Biochemist: The target is a Desulfarculaceae protein containing a transcriptional coactivator p15 (PC4) C-terminal domain: MATDYDELTIHYEEDGEVVVEELDKVILQKGTWTSVLYRYRQIDRKTGEMGPPKAALRRYQKTHGMYRKRDSINLSEKSAALLVEKLNQWFELG

The starting binder is a nanobody: QLQLVESGGGLVQPGGSLRLSCEASGFTFSRRVMYWYRQAPGKQRELVAFIESKGRTNYADSVKGRFTISRDNAKNTVYLQMNSLRPEDTAIYYCVTTIPYSGDHFKYWGKGTPVTVSS

Modelled complex:
Amino acid sequence: MATDYDELTIHYEEDGEVVVEELDKVILQKGTWTSVLYRYRQIDRKTGEMGPPKAALRRYQKTHGMYRKRDSINLSEKSAALLVEKLNQWFELG
Amino acid sequence: QLQLVESGGGLVQPGGSLRLSCEASGFTFSRRVMYWYRQAPGKQRELVAFIESKGRTNYADSVKGRFTISRDNAKNTVYLQMNSLRPEDTAIYYCVTTIPYSGDHFKYWGKGTPVTVSS
Repeated sequence: MATDYDELTIHYEEDGEVVVEELDKVILQKGTWTSVLYRYRQIDRKTGEMGPPKAALRRYQKTHGMYRKRDSINLSEKSAALLVEKLNQWFELG
Repeated sequence: QLQLVESGGGLVQPGGSLRLSCEASGFTFSRRVMYWYRQAPGKQRELVAFIESKGRTNYADSVKGRFTISRDNAKNTVYLQMNSLRPEDTAIYYCVTTIPYSGDHFKYWGKGTPVTVSS
């Protein structure tokens, strides 16, 4: 059975073509405020081909039974690496 | 009413073949990207393949060369030809499309068709 979380996606299309392709999705926090980490690729408009994988953190608010996107933070590889290093240090995750 | 109805699943031996079908209604099929996803027991749903409105295709690395997605816009049907099946292909296979909503998209899932690859 599909859940409301299964319908959330970073996928985006224009004119029957995929502009943003979702590669992976992880729900970090469930509830009225829902945080989702996505792995995705985005079309390169100059070449017409998908670019390298990227990451985004999105936050949604469920109001009147529907999720609405409230925040989106794109993470570069450099920013992601630093984030992981510091969170590992601060929380002693290993 | 938007509907996606999968069929063609079943029990097959390793190395065998199956063809899945998904009949769509309630939207302009010829203008939409269509997707196949699968969910193995105890795992998350994963993308298998998609086909754009004009026929461009994309495949997960695990199925490249063995699976072929195709569409017949006259029949509002998307297909997944699965060849050289392996036990790890055992899953429920879902037909999926995305629907615009408030400047974004969300996934609409079919009911799924089970595929079991076992000797």

Numbering each chain sequentially, where do they meet?

Structural biologist: Mostly along the target's acidic stretch from Asp6 to Glu22. CDR1 and CDR2 cover the strands around target Gly16, while CDR3 reaches target Glu7 and Lys69. All structures and binding outcomes here are computed, not measured.

Biochemist: Trial 1 mutates the binder with R31K+F106Y. Arg31 grazes target Gly16, and Phe106 rests on target Glu7.

Structural biologist: It scores above the start and becomes the template, the design that further mutations build on. Lys31 changes little, while Tyr106 also reaches target Met1, which may help.

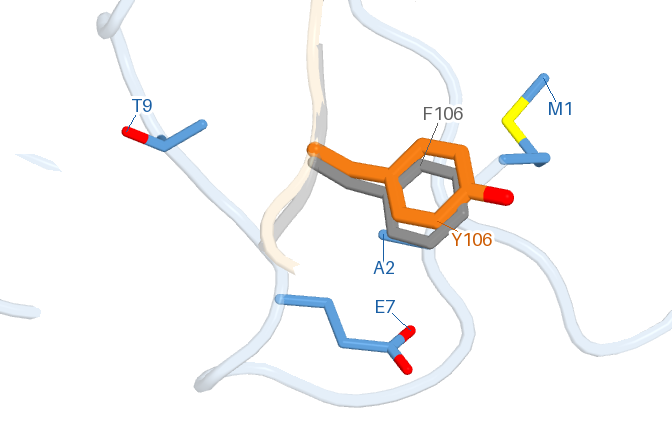
F106Y (old side chain gray, new orange) near target Met1 and Glu7 (blue). Here and below, any dashes link polar atoms that lie close in one sampled model; the text counts only contacts that most of the models share.

Biochemist: Trial 2 is E52W+R56L+D104Y. Glu52 hydrogen-bonds to target Val18's backbone, Arg56 is peripheral, and Asp104 pairs with target Arg58 and Lys69.

Structural biologist: Predicted binding is much weaker, with no reliable pose. Losing that hydrogen bond and both salt bridges could explain it.

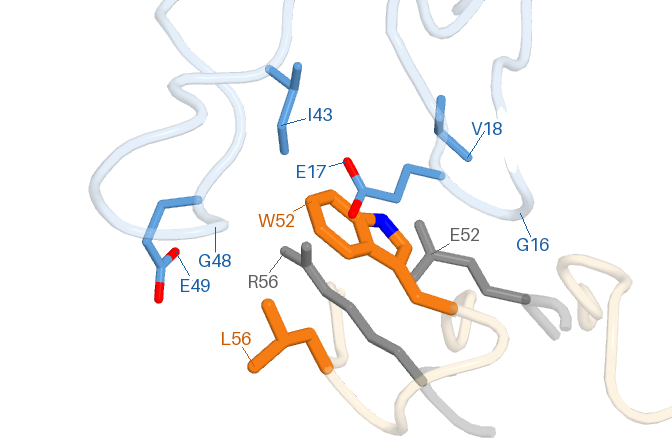
E52W+R56L near target Glu17, Val18 and Ile43.

Biochemist: And trial 3, V33I+Y35L? Val33 nestles against target Glu13 and Gly16 through Val18; Tyr35 hydrogen-bonds to target His11 and Glu13.

Structural biologist: The pair is predicted to be neutral, so the template stays. Leu35 loses contact, but Ile33 reaches target His11 and bonds to Glu13 through its backbone, perhaps compensating.

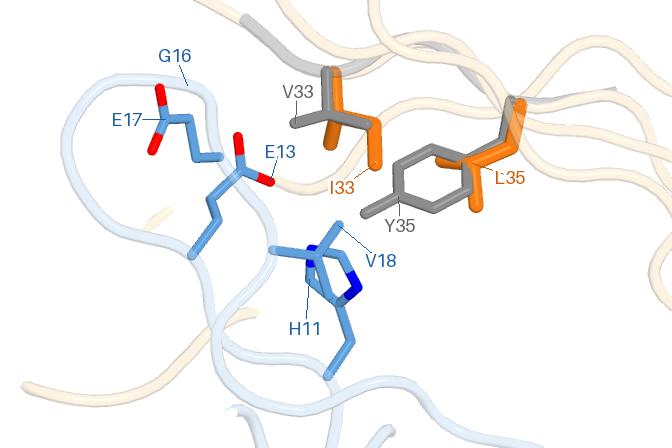
V33I+Y35L near target His11, Glu13 and Val18.

Biochemist: Trial 4, E52Y+Y106F, changes residues lying against target Glu17 and Glu7, respectively.

Structural biologist: It scores far below the template. Tyr52 bonds to target Glu21 instead of Val18, and binder Ser53 loses its backbone bond to target Gly16. The bulky ring may displace CDR2.

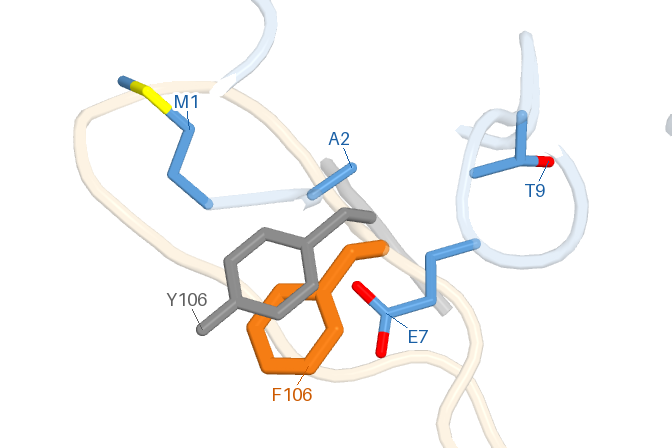
Y106F near target Met1, Ala2 and Glu7.

Biochemist: Trial 5 is K54F+T98Y+H105F+K107Y. Lys54 skims target Glu17, Thr98 and His105 meet target Glu13, and Lys107 pairs with target Glu22.

Structural biologist: Predicted affinity is far lower, and the pose is uncertain. Four large aromatic side chains may crowd the interface.

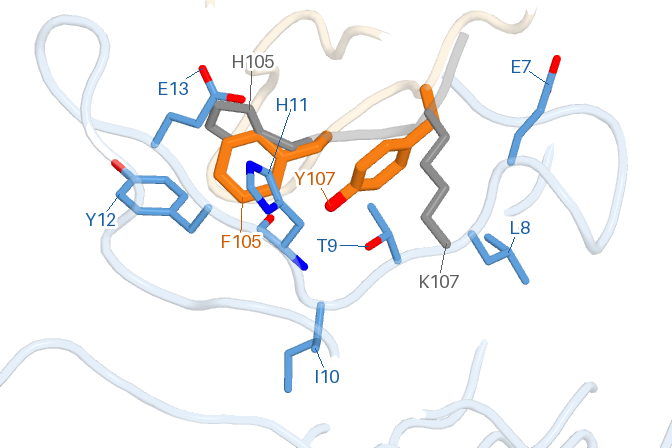
H105F+K107Y overlaid on the template's pose, near target Glu7 and Tyr12.

Biochemist: What about trial 6, F50I+S53Q+T98N? Phe50 covers target Val18 and Glu21, Ser53 bonds to target Gly16, and Thr98 to target Glu13.

Structural biologist: This is predicted to be harmful. Ile50 loses target Val18, while Gln53 and Asn98 bond to target Asp15 and His11 instead, apparently a poor exchange.

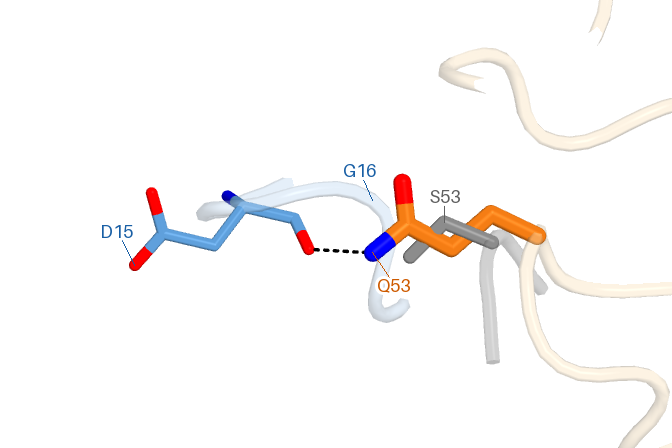
S53Q near target Asp15 and Gly16.

Biochemist: Trial 7, E52Y+K107H, replaces the partners of target Val18 and Glu22.

Structural biologist: Predicted binding is weaker. Tyr52 bonds to target Glu21 and His107 to target Thr9, but the pose shifts and binder Val33 loses much of its packing, a likely cost.

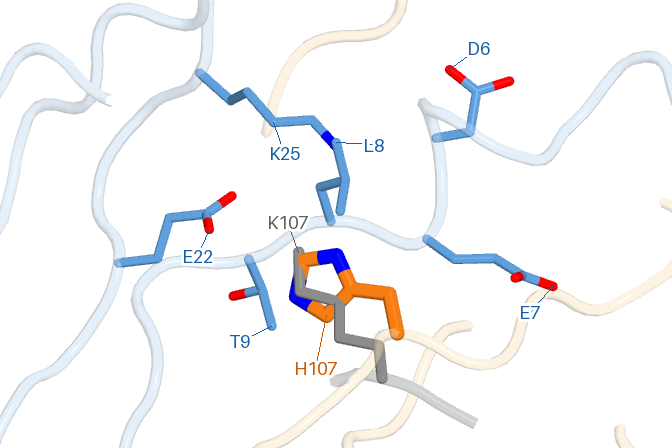
K107H near target Glu7, Thr9 and Glu22.

Biochemist: Trial 8 is V33T+Y101P. Val33 sits against the target's strands, and Tyr101 against target Met1.

Structural biologist: It scores far below the template. Thr33 hydrogen-bonds to target Glu13, but CDR3 loses its salt bridge to target Arg58 and some packing. Proline may distort that loop.

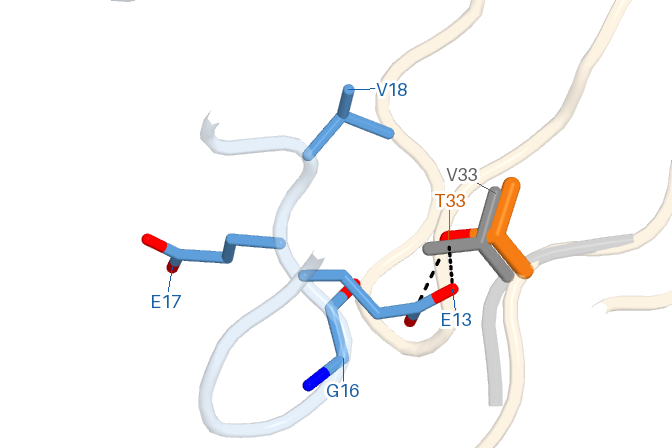
V33T near target Glu13 and Val18.

Biochemist: And trial 9, K54G+T98L+Y101W? Lys54 skims target Glu17, Thr98 contacts target His11 and Glu13, and Tyr101 meets target Met1.

Structural biologist: Predicted affinity is higher, making this the template. Leu98 lies against target His11 and Glu13, and Trp101 reaches target Met66 and Arg68. Extra nonpolar packing probably helps, though no mutation is isolated.

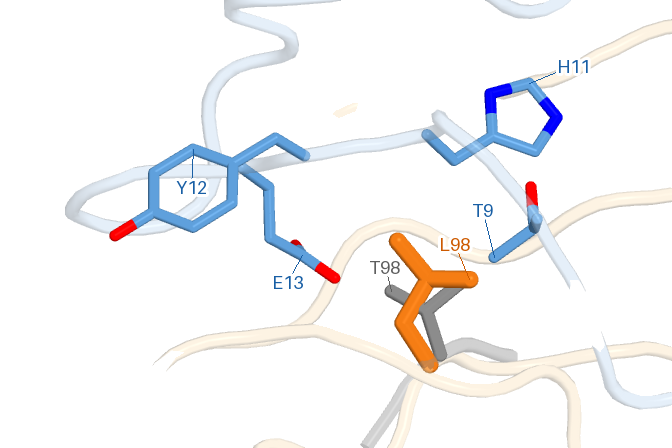
T98L near target His11 and Glu13.

Biochemist: Trial 10 is V33T+S102E+H105T. Val33 and His105 both touch target Glu13, and Ser102 brushes target Arg68.

Structural biologist: The set is predicted to be harmless, but is not kept. Thr33 adds hydrogen bonds and Glu102 pairs with target Arg68, perhaps offsetting Thr105's sparser packing.

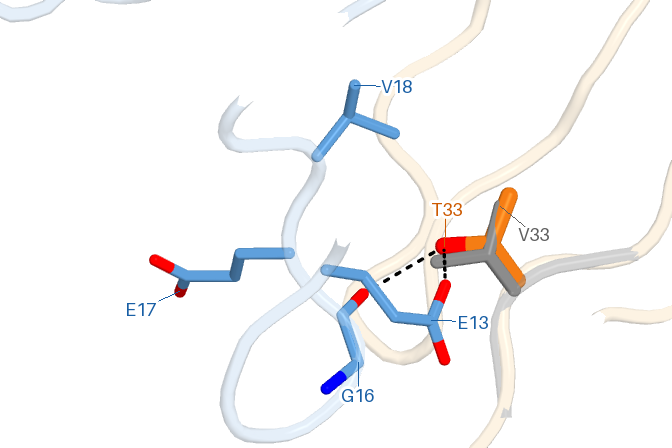
V33T near target Glu13 and Gly16.

Biochemist: Trial 11, V33T+E52Y+S102E+H105N, changes those same positions plus Glu52, the partner of target Val18.

Structural biologist: Predicted binding is far weaker, without a dependable pose. I suspect Tyr52, since every variant replacing Glu52 has fared poorly, though Asn105 could contribute.

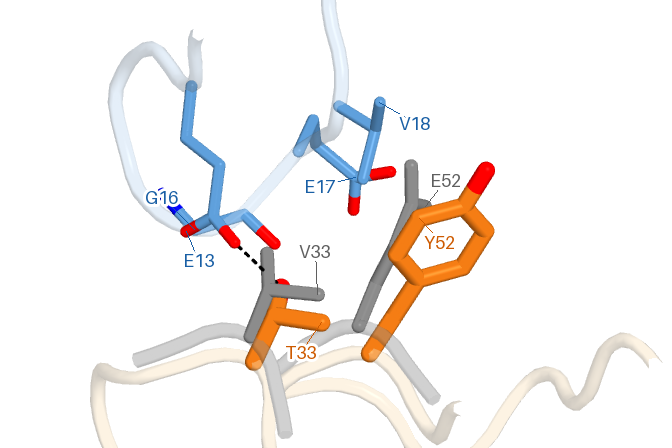
V33T+E52Y near target Glu13, Glu17 and Val18.

Biochemist: Trial 12 is S53Q+N58Q+L98H+W101E. Ser53 holds target Gly16, Asn58 grazes target Glu21, Leu98 covers target Glu13, and Trp101 meets target Met66 and Arg68.

Structural biologist: It is predicted to be deleterious. His98 loses target Glu13, and Glu101 moves to target Met1. Both positions seem to prefer less polar side chains.

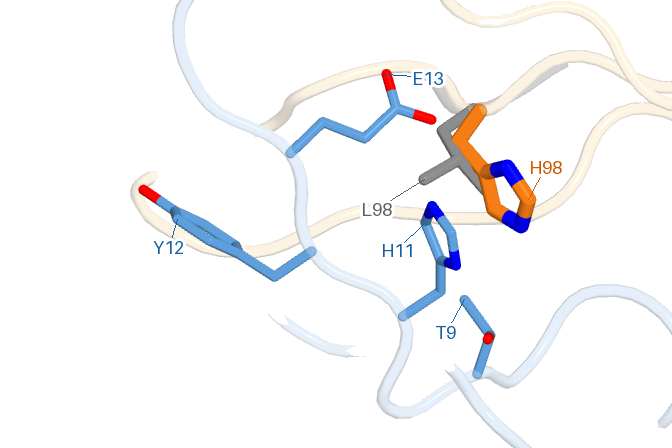
L98H near target His11 and Glu13.

Biochemist: What of trial 13, R32S+V33K+Y106L? Arg32 brushes target Glu13, Val33 presses against it, and Tyr106 bonds to target Tyr67's backbone.

Structural biologist: It scores far below the template, with no clear pose. Lysine may not fit Val33's space, and leucine lacks tyrosine's hydroxyl.

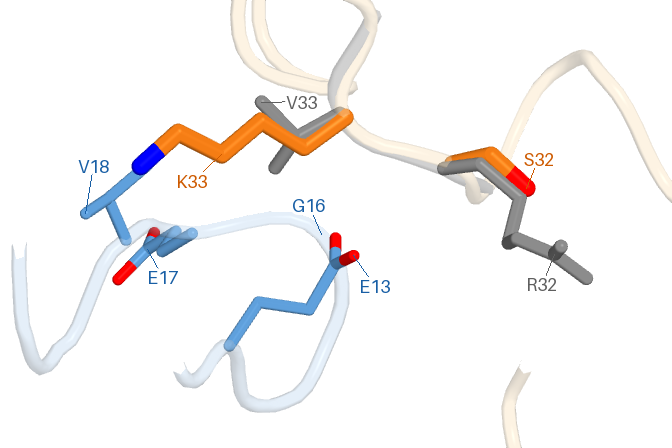
R32S+V33K overlaid on the template's pose, near target Glu13 and Val18.

Biochemist: Trial 14 is Y35S+N58H. Tyr35 leans on target His11, and Asn58 grazes target Glu21.

Structural biologist: Predicted affinity is lower. His58 bonds to target Glu21, but Ser35 loses contact and binder Tyr37 loses its bond to target His11. Those losses probably outweigh the gain.

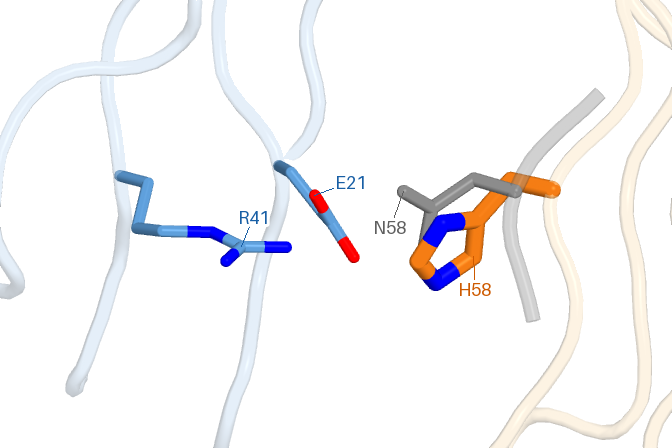
N58H near target Glu21 and Arg41.

Biochemist: And trial 15, V33K+R56Y? Val33 contacts target Glu13 and Glu17; Arg56 has no lasting partner.

Structural biologist: The pair is predicted to be very harmful, leaving no trustworthy pose. Lys33 is the likelier cause, suggesting that fit matters more here than complementary charge.

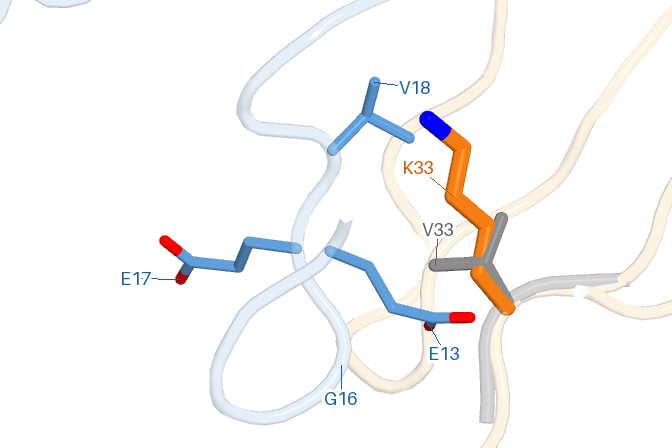
V33K overlaid on the template's pose, near target Glu13 and Glu17.

Biochemist: Trial 16 is R32K+P100S+H105T+K107L. Arg32 brushes target Glu13, Pro100 has no steady partner, His105 rests on target Tyr12, and Lys107 lies near target Glu22 and Lys25.

Structural biologist: Predicted binding is stronger, and this becomes the template. Lys32 forms a salt bridge with target Glu13. Leu107 gives up target Glu22 but keeps the backbone bond to Glu7 and avoids repelling Lys25. Either mutation could be helping.

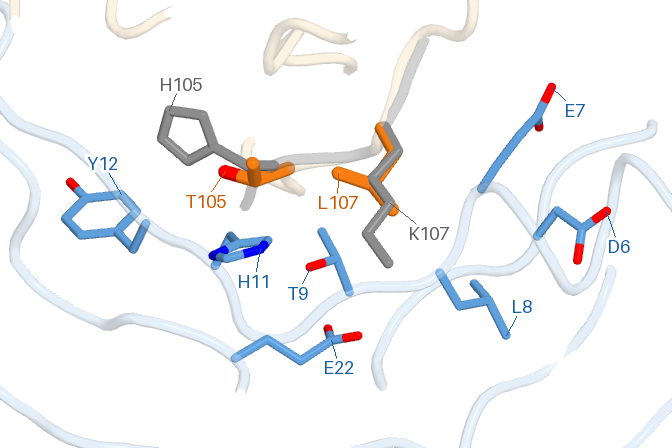
H105T+K107L near target Glu7, Thr9 and Tyr12.

Biochemist: Trial 17 is K31R+W101Y+T105H+L107D. In order, the old residues touch target Gly16, Met66, Tyr12 (lightly) and Glu7.

Structural biologist: Predicted affinity is much lower, and the pose is unresolved. Three mutations restore earlier residues, so suspicion falls on Asp107, which would put negative charge beside target Glu7.

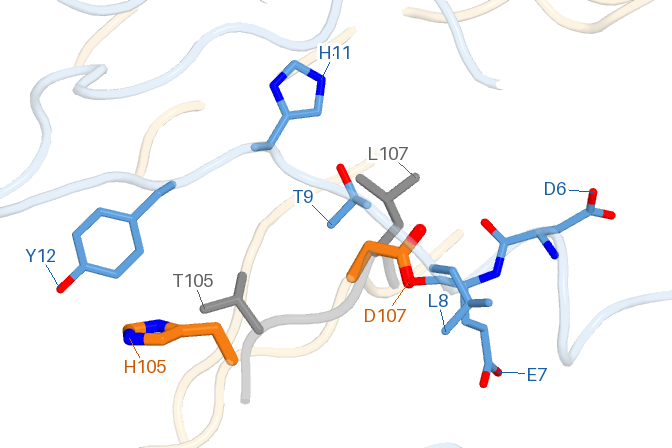
T105H+L107D overlaid on the template's pose, near target Glu7 and Tyr12.

Biochemist: Trial 18 is W101S+Y106P+L107V. Trp101 and Tyr106 both contact target Met66, and Leu107 covers target Glu7 and Thr9.

Structural biologist: It scores far below the template, with no convincing pose. Removing both rings probably strips away packing, and proline may bend CDR3.

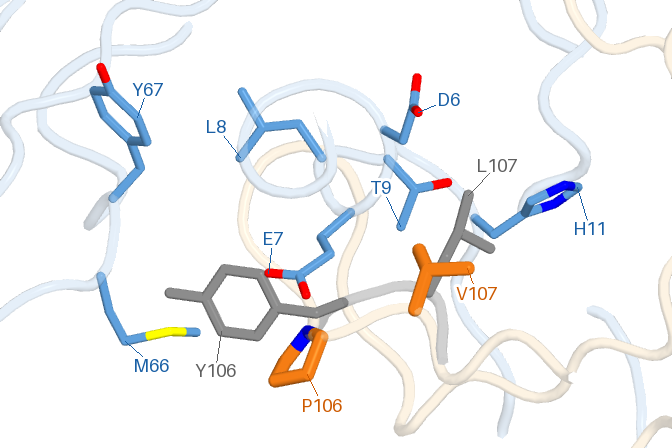
Y106P+L107V overlaid on the template's pose, near target Glu7, Met66 and Tyr67.

Biochemist: Which design comes out best?

Structural biologist: The one from trial 16, which also carries the mutations of trials 1 and 9. Its predicted binding is far stronger than the start's: QLQLVESGGGLVQPGGSLRLSCEASGFTFSKKVMYWYRQAPGKQRELVAFIESGGRTNYADSVKGRFTISRDNAKNTVYLQMNSLRPEDTAIYYCVTLISWSGDTYLYWGKGTPVTVSS

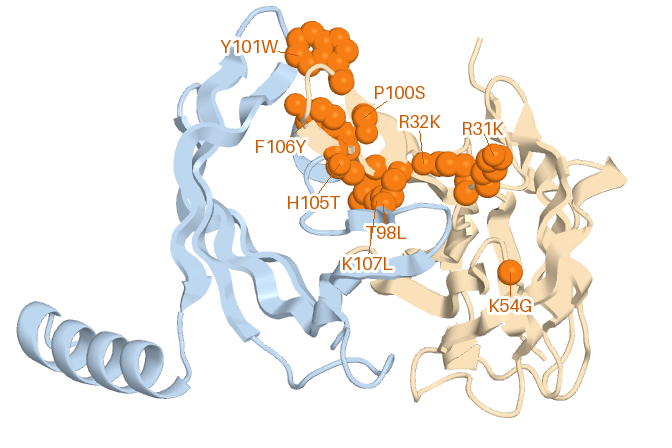
The final complex, target pale blue and binder pale orange, with mutated side chains as orange spheres.

Biochemist: So what does this target want?

Structural biologist: The predictions favor a compact, uncharged residue at binder position 33, with Phe50, Glu52 and Ser53 holding the target around Gly16 to Val18. They favor Lys32, Tyr35 and Leu98 around target His11 and Glu13. In CDR3, they favor aromatic Trp101 and Tyr106 against target Met66, Asp104 paired with target Arg68, and nonpolar Leu107 beside target Glu7.

They disfavor lysine at binder position 33, aromatics at 52, aspartate at 107, and proline at 101 or 106. Because the mutations come in groups, each single-position preference remains an inference.